Biochemist: The target is the putative pterin-4-alpha-carbinolamine dehydratase from Antricoccus suffuscus.

Target sequence: MWTRAVAPDRSDGSSAGEHNGHMSDSAKTLTPENTSGELKGSAFTHTQNTLQATFDTGDFVGAVEFLNEVMPIAEELNHHPDVEVGYGKIAFTLSSHDVGGVTTRDLGLARRIDEVAHNRQS

Starting minibinder sequence: RPPVTIEVDAGDEDSKRRFFARLERAVEEGSFTEEDVVRLPFGGGSLSPAERRRLFSLLLQLAAVIAAQQ

Predicted starting complex, target first:
Amino acid sequence: MWTRAVAPDRSDGSSAGEHNGHMSDSAKTLTPENTSGELKGSAFTHTQNTLQATFDTGDFVGAVEFLNEVMPIAEELNHHPDVEVGYGKIAFTLSSHDVGGVTTRDLGLARRIDEVAHNRQS
Amino acid sequence: RPPVTIEVDAGDEDSKRRFFARLERAVEEGSFTEEDVVRLPFGGGSLSPAERRRLFSLLLQLAAVIAAQQ
């Protein structure tokens, strides 16, 4: 019989060196000038501190199917869009509400939504 | 029935209750017309993760009911 007396002490207990730099790197807002290159060929435009796009889907069921492909991505990225679902249209508005503007997280989500739209055009 | 815009006002719990009730009613009735719109504030933290999942589940139900009628 053996006990796991070793497991708790290898870490040297509580660390005094907690690392706090992570959030500051991703919090910077971007201007339309900063995002214009990344948005070439994108359905998204940078307007009023958001990225906005609208896609035609044919009907309500098509709009919900589009959203069903986007939401797993939003959960994976832990970054969610504001969405408007109408008859045959779906619109996405992306922003980082914690900083009040567009960040690289919004650009990443926009690129993924563009990919969904491209794949549905077949 | 009159056309509706189904939306929630961020930070207003009564608005959220009315929003979910109206969407639940749409599911029960199986209707969404070209004059109707649903606004889904998934960003910004106005909905909890559970509320976001509930809202999306209702949309899937509505789409399934509408598809079954066609």

Structural biologist: Every structure and every effect on binding here comes from computation, not experiment.

Biochemist: The first round changes the binder's valine 37 to alanine, in its second strand, where the valine rests against target Glu84. True or false: predicted binding changes very little.

Structural biologist: False; it improves greatly, and this becomes the baseline. Ala37 meets target Tyr87, while the binder's Glu34 and Val38 reach target Phe60. Losing the branched side chain may let the strand settle more comfortably.

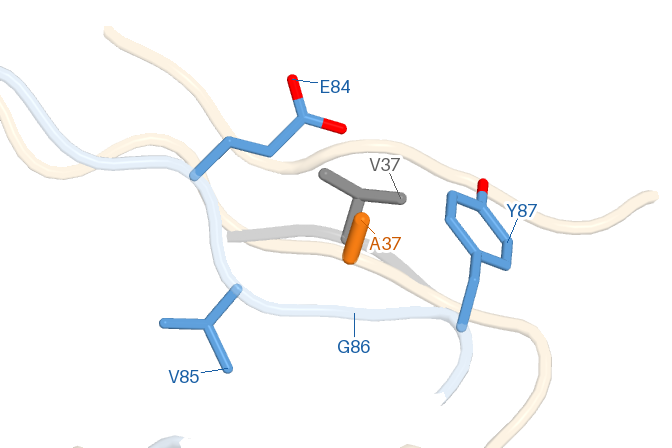
Valine 37 to alanine near target Glu84 and Tyr87, with the old side chain gray, the new one orange and target residues blue. These views use one predicted model apiece and draw its polar contacts as dashes; a bond that most other predictions lack is treated as absent in the text.

Biochemist: Next come valine 38 to leucine and glycine 43 to phenylalanine. The valine touches target Phe60 and pairs backbones with Val85; the loop glycine hydrogen-bonds to target Pro81 and Asp82. Does the modelled binder hold on any differently?

Structural biologist: Yes, it loses hold badly, with no reliable placement. Added bulk at either position might disrupt the backbone pairing.

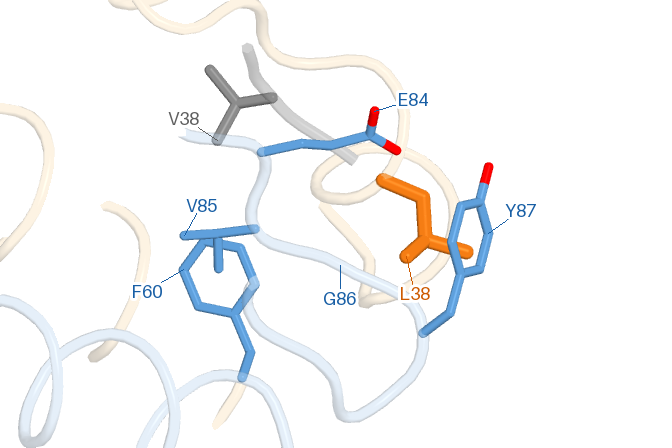
Valine 38 to leucine, laid onto the earlier pose, near target Phe60 and Val85.

Biochemist: Take glutamate 34 to glutamine, phenylalanine 42 to glutamine, arginine 52 to tyrosine and alanine 63 to proline. On the target, the originals contact Asp59 and Phe60; Met71 and Val83; Glu75 and His80; and Phe60 and Val61, respectively. Summarise the predicted consequence.

Structural biologist: Greatly reduced binding. The binder shifts, and although Gln42 hydrogen-bonds to target His80 and Ser95, the salt bridges to target Glu75 and Glu84 disappear. Proline probably also strains the binder's second helix.

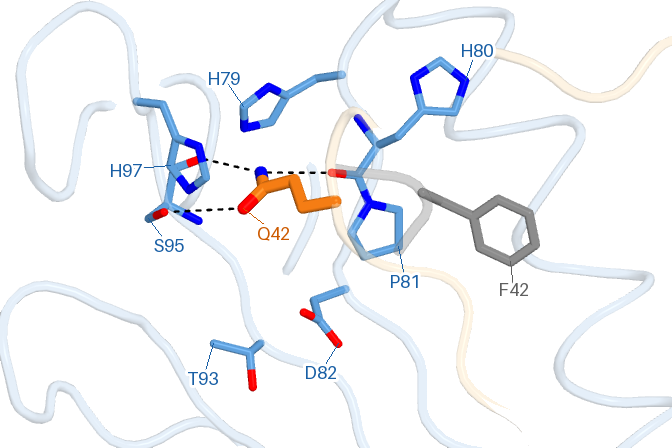
Phenylalanine 42 to glutamine near target His80, Pro81, Asp82 and Ser95.

Biochemist: Now leucine 40 to valine, alone. This strand residue meets target Val83 through both backbone and side chain. True or false: modelled binding hardly moves.

Structural biologist: False; it deteriorates. The backbone hydrogen bond survives, but the side-chain contact goes. Valine seems too short to reach this hydrophobic surface.

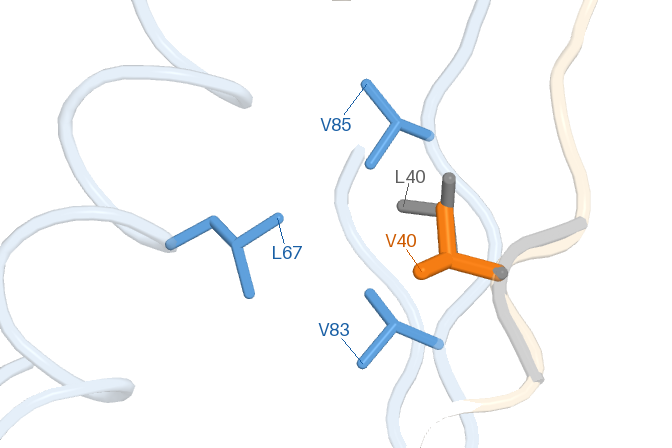
Leucine 40 to valine near target Leu67, Val83 and Val85.

Biochemist: Suppose we swap leucine 40 to phenylalanine, arginine 52 to leucine, leucine 59 to arginine and alanine 63 to glutamine. The originals meet target Val83, Glu75, Val64 and Phe60, respectively. Is the predicted hold different?

Structural biologist: Yes, far weaker, and no convincing complex emerges. Removing a salt bridge while putting polar groups against hydrophobic residues could explain it, though no substitution is isolated.

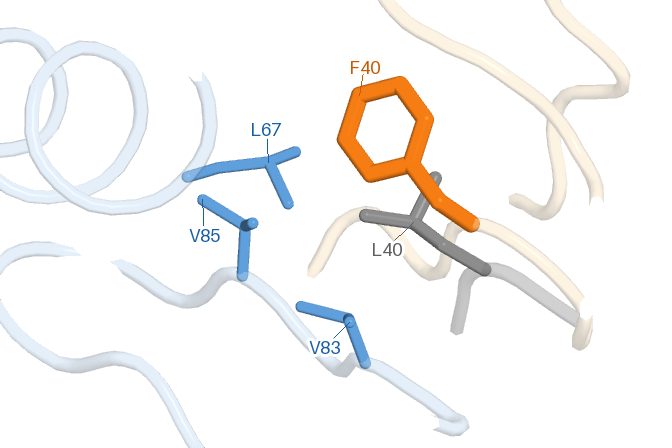
Leucine 40 to phenylalanine near target Leu67, Val83 and Val85.

Biochemist: Consider threonine 5 to asparagine and leucine 59 to lysine. The first-strand threonine grazes target Tyr87; the helical leucine lies against target Val64. What is the computed consequence?

Structural biologist: Sharply reduced binding, with the placement uncertain. I suspect the lysine, since burying a charge against valine is costly, but the asparagine may contribute.

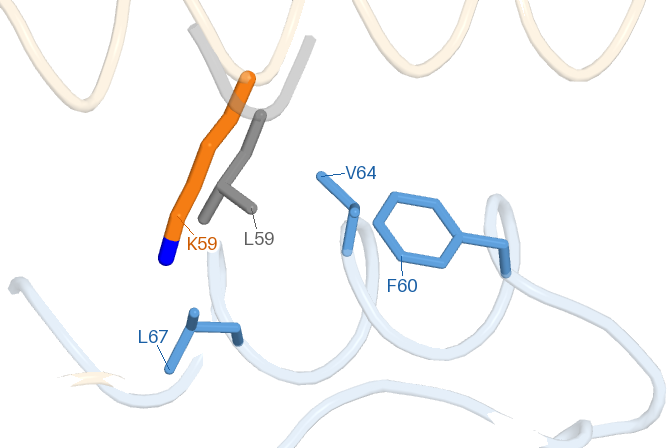
Leucine 59 to lysine, laid onto the earlier pose, near target Phe60, Val64 and Leu67.

Biochemist: This round has glutamate 34 to alanine and phenylalanine 56 to histidine. The loop glutamate contacts target Asp59 and Phe60's backbone; the helical phenylalanine covers target Leu67 and Asn68. True or false: predicted binding stays much the same.

Structural biologist: False; it improves, and both substitutions enter the baseline. Ala34 meets target Tyr87, His56 keeps target Asn68, and the binder's Leu40 picks up target Leu67. Removing an acid beside Asp59 may help, as may a more polar ring beside Asn68.

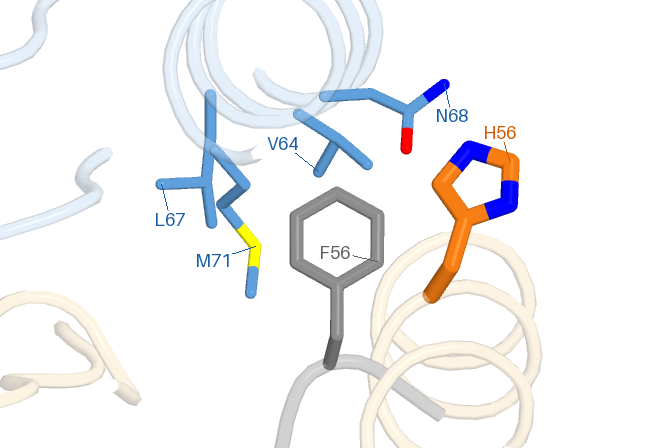
Phenylalanine 56 to histidine near target Leu67 and Asn68.

Biochemist: Try arginine 39 to glutamine, proline 41 to leucine, phenylalanine 42 to isoleucine and leucine 62 to methionine. The arginine now forms a salt bridge with target Asp82, which the proline brushes. The phenylalanine meets target His80 and His97, and the leucine skims target Phe60. Does the modelled grip differ?

Structural biologist: Yes, it is much poorer, and the binder cannot be placed reliably. Losing the charge pair while remodelling the adjoining loop is a plausible cause.

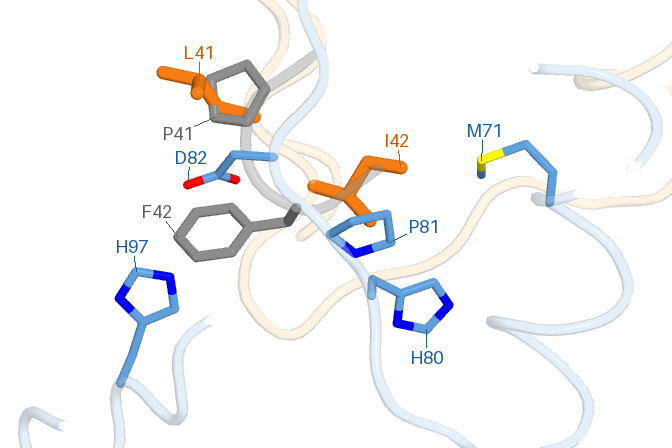
Phenylalanine 42 to isoleucine and proline 41 to leucine near target His80, Asp82 and His97.

Biochemist: Then valine 38 to alanine, arginine 39 to serine, phenylalanine 42 to serine and alanine 63 to glycine. The originals meet target Val85, Asp82, His80 and Phe60, respectively. Summarise the expected effect.

Structural biologist: Greatly reduced binding, without a dependable arrangement. Every side chain shrinks, probably removing too much contact surface, and glycine may loosen the helix.

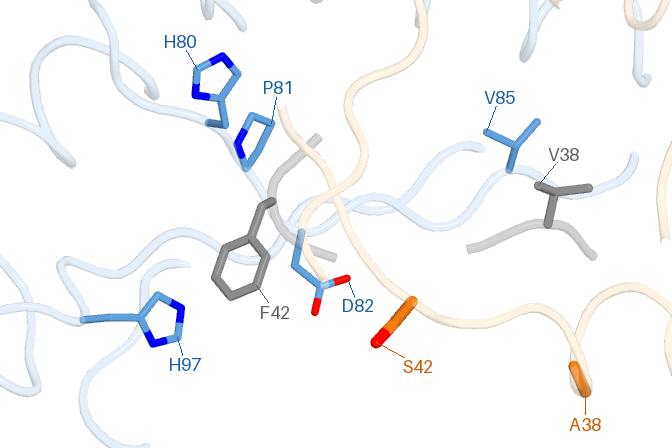
Phenylalanine 42 to serine and valine 38 to alanine, laid onto the earlier pose, near target His80 and Val85.

Biochemist: Next are valine 38 to phenylalanine, where the backbone pairs with target Val85, and histidine 56 to leucine, beside target Asn68. True or false: computed binding changes little.

Structural biologist: False; it deteriorates steeply. Phe38 keeps the pairing and reaches target Phe60, while Leu56 trades target Asn68 for Leu67 and Met71. The binder's Leu40 loses target Leu67, but the contacts don't readily explain so large a drop.

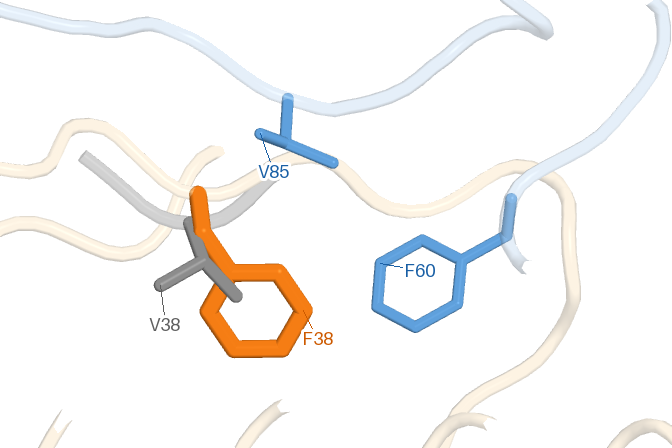
Valine 38 to phenylalanine near target Phe60 and Val85.

Biochemist: What about alanine 63 to arginine with glutamine 70 to glycine? The alanine nestles against target Phe60 and Val61; the terminal glutamine has no consistent partner. Is the predicted hold altered?

Structural biologist: Yes, it weakens greatly. Arg63 retains only target Val61, and the binder's Ala34 and Ile66 both lose target Tyr87. The long, charged arginine is the likelier cause, fitting poorly into a snug hydrophobic spot.

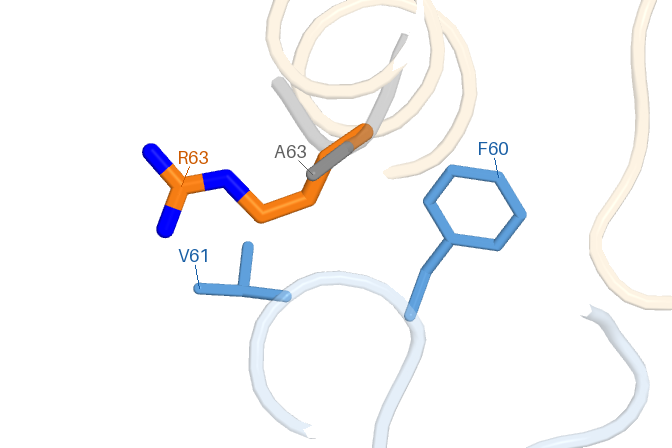
Alanine 63 to arginine near target Phe60 and Val61.

Biochemist: Two loop substitutions follow: aspartate 36 to glutamine and phenylalanine 42 to glutamine. The aspartate brushes target Gly86 and Tyr87; the phenylalanine rests on target His80 and His97. Summarise the modelled result.

Structural biologist: Reduced binding. Gln36 remains peripheral, while Gln42 forms backbone hydrogen bonds with target Pro81 and Asp82 but leaves both histidines. Those bonds apparently don't replace the hydrophobic contact.

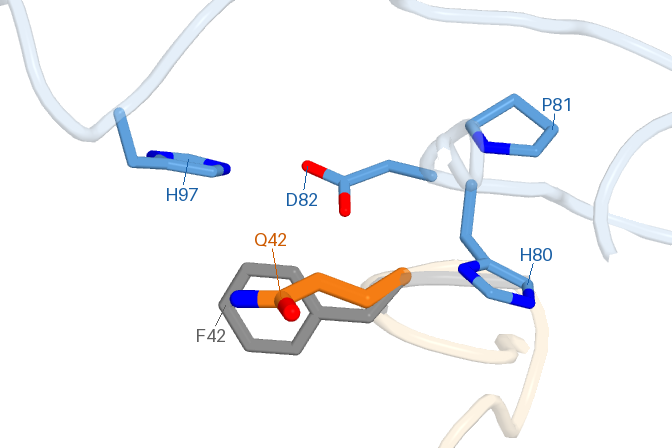
Phenylalanine 42 to glutamine near target His80, Pro81, Asp82 and His97.

Biochemist: Now arginine 39 to histidine, arginine 52 to isoleucine, leucine 62 to isoleucine and isoleucine 66 to lysine. The arginines pair with target Asp82 and Glu75, the leucine grazes target Phe60, and the isoleucine touches target Phe60 and Tyr87. True or false: predicted binding is nearly unchanged.

Structural biologist: False; it falls sharply, and no trustworthy complex forms. Giving up both arginines probably costs the attraction to the target's acids, and lysine may suit the aromatic patch poorly.

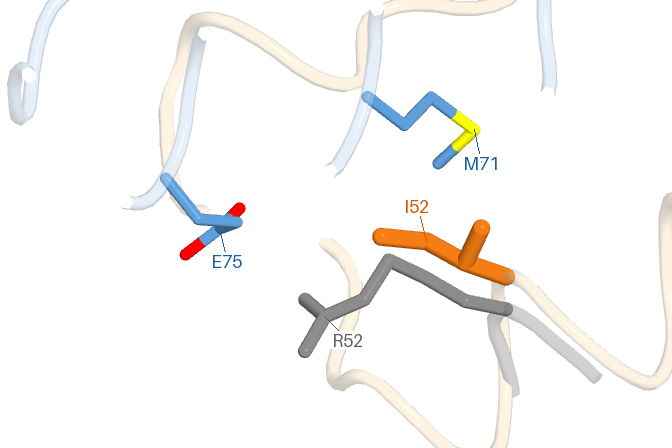
Arginine 52 to isoleucine, laid onto the earlier pose, near target Met71 and Glu75.

Biochemist: In the second helix, swap leucine 59 to alanine and isoleucine 66 to asparagine. The leucine touches target Val64, the isoleucine target Phe60 and Tyr87. Does the modelled binder hold differently?

Structural biologist: Yes, far less well. Ala59 touches target Phe60, Val61 and Val64, and Asn66 hydrogen-bonds to target Tyr87, but the binder's His56 and Leu60 lose their partners. The helix seems to resettle around the smaller side chains, with less hydrophobic bulk to bury.

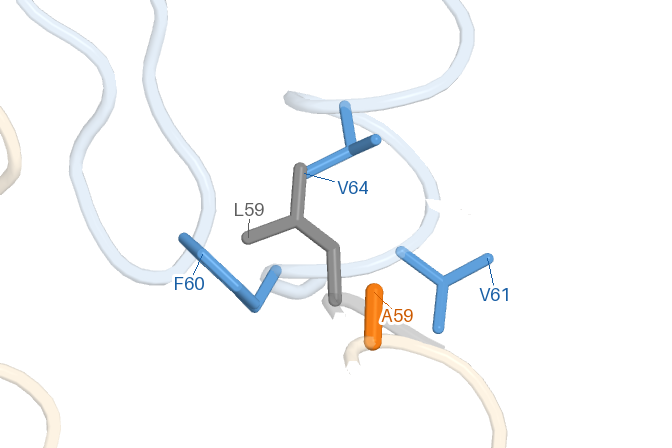
Leucine 59 to alanine, with the old binder laid onto the new pose, near target Phe60, Val61 and Val64.

Biochemist: Take alanine 10 to valine, aspartate 12 to asparagine, alanine 37 to leucine and proline 41 to asparagine. The first two sit in a loop without lasting target contacts; Ala37 now meets target Glu84, and Pro41 skims target Asp82. What is the predicted consequence?

Structural biologist: Enhanced binding, so all four join the baseline. The substituted positions keep much the same contacts, but the binder's Leu40 regains target Val83, and its Phe42 gains target Met71 and a backbone hydrogen bond to Asp82. The strand may sit better, though no single substitution can be credited. Evidently position 37 needn't be small.

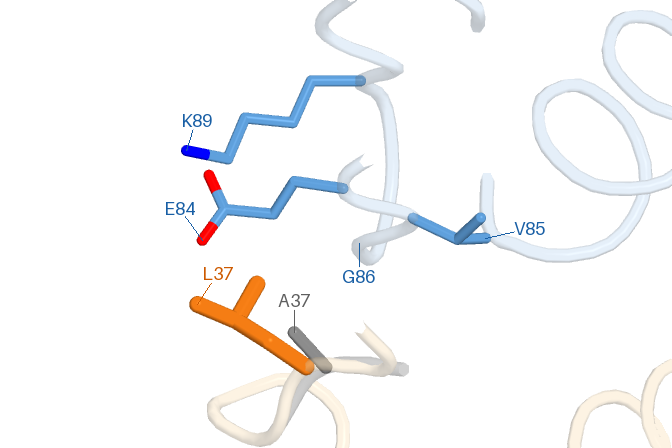
Alanine 37 to leucine near target Glu84, Val85, Gly86 and Lys89.

Biochemist: Next, asparagine 41 to aspartate and phenylalanine 42 to methionine. The asparagine brushes target Asp82; the phenylalanine lies against target Met71 and His80. True or false: computed binding changes very little.

Structural biologist: True, and the baseline stays. Met42 preserves the ring's contacts, suggesting another sizeable hydrophobic side chain can serve. Asp41 brings a like charge near target Asp82 without evident net cost.

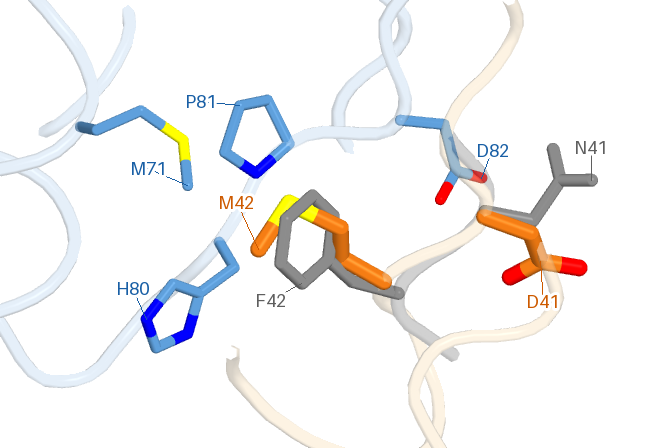
Phenylalanine 42 to methionine and asparagine 41 to aspartate near target Met71, His80 and Asp82.

Biochemist: With alanine 34 to glycine and leucine 59 to methionine, whose originals touch target Tyr87 and Val64 respectively, is the predicted hold any different?

Structural biologist: Not really, so neither is kept. Gly34 only grazes Tyr87, while Met59 reaches target Phe60, Val64 and Val85. Methionine probably preserves leucine's hydrophobic role, though a gain and a loss could be cancelling.

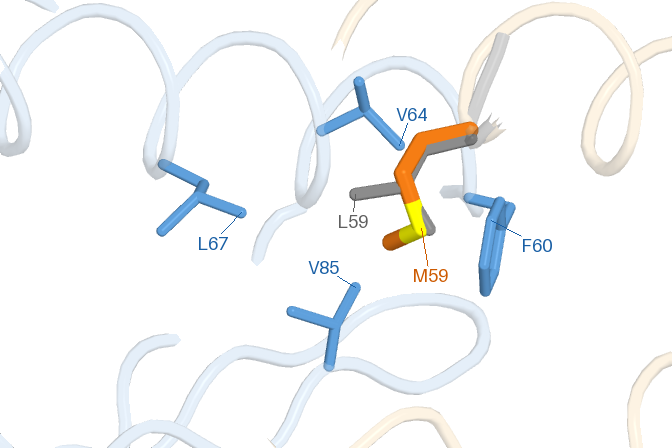
Leucine 59 to methionine near target Phe60, Val64 and Val85.

Biochemist: Consider phenylalanine 42 to leucine and leucine 60 to alanine. The phenylalanine meets target Met71 and His80, the helical leucine target Val64. Summarise the expected consequence.

Structural biologist: Essentially unaltered binding, and the baseline stands. Leu42 gives up those contacts but hydrogen-bonds through its backbone to target Pro81 and Asp82, and Ala60 loses touch with the target. The binder's Leu60 therefore looks dispensable. Glutamine at 42 made the same bonds and fared worse, so contacts alone don't explain leucine's tolerance.

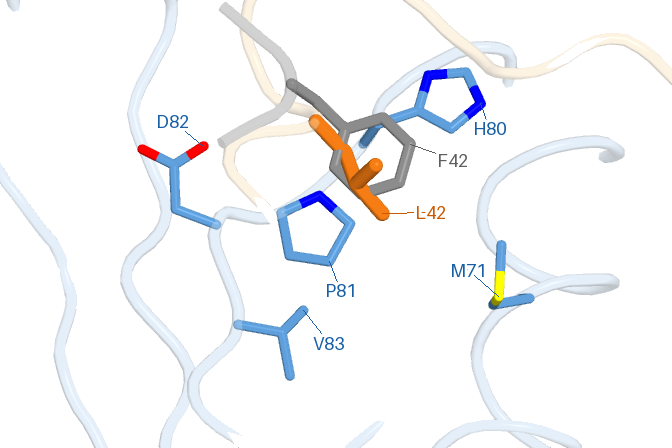
Phenylalanine 42 to leucine near target Met71, His80, Pro81 and Asp82.

Biochemist: Now alanine 34 to valine, valine 38 to phenylalanine, leucine 40 to phenylalanine and alanine 63 to phenylalanine. On the target, the originals meet Tyr87; Val85; Leu67 and Val83; and Phe60 and Val61. True or false: modelled binding is about the same.

Structural biologist: False; it deteriorates greatly. The backbone pairing persists and Phe38 and Phe63 both touch target Phe60, but the binder's Phe32 loses that ring. Three added aromatics probably overcrowd the interface.

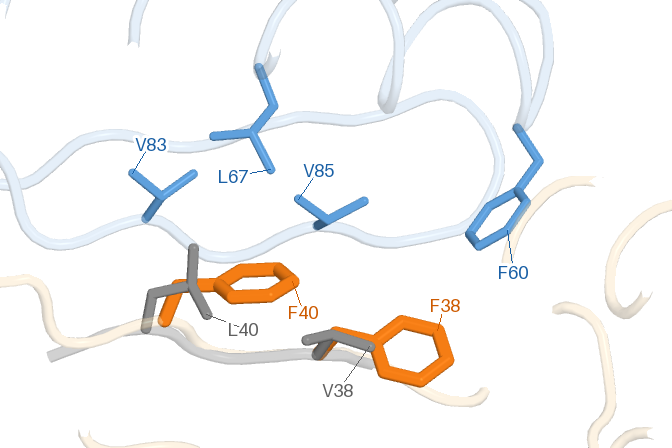
Leucine 40 to phenylalanine and valine 38 to phenylalanine near target Phe60, Leu67, Val83 and Val85.

Biochemist: Which design is best overall?

Structural biologist: The baseline from round fifteen, predicted to bind far better than the start. It carries Val10, Asn12, Ala34, Leu37, Asn41 and His56.

Final sequence: RPPVTIEVDVGNEDSKRRFFARLERAVEEGSFTAEDLVRLNFGGGSLSPAERRRLHSLLLQLAAVIAAQQ

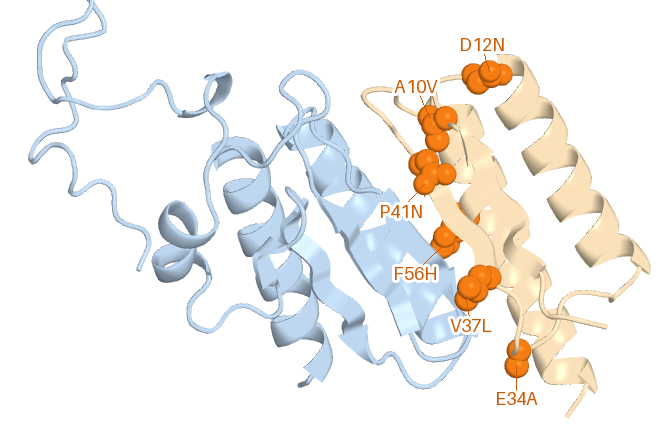
The final complex, with the target pale blue, the binder pale orange and side chains differing from the start as orange spheres.

Biochemist: What does this target want from a binder?

Structural biologist: The predictions favor a strand pairing its backbone with target Val83 and Val85 through binder Val38 and Leu40, beside a helix covering the target's hydrophobic face. Leucine at 40 reaches target Leu67 and Val83, where valine falls short. Position 42 does best with phenylalanine, methionine or leucine, and 37 accepts alanine or leucine.

Along the binder's helix, they favor leucine or methionine at 59 against target Val64, a small alanine at 63 against target Phe60 and Val61, and isoleucine at 66 against target Phe60 and Tyr87. Binder Phe32 and Ala34 complete that aromatic patch, and His56 sits beside target Asn68. Arginines at 39 and 52 pair with target Glu84 and Glu75.

They disfavor replacing those arginines or Val38, putting polar side chains at 42, 59, 63 or 66, and crowding the interface with extra aromatics. Those warnings come from combined substitutions, so the blame at any one position remains an inference.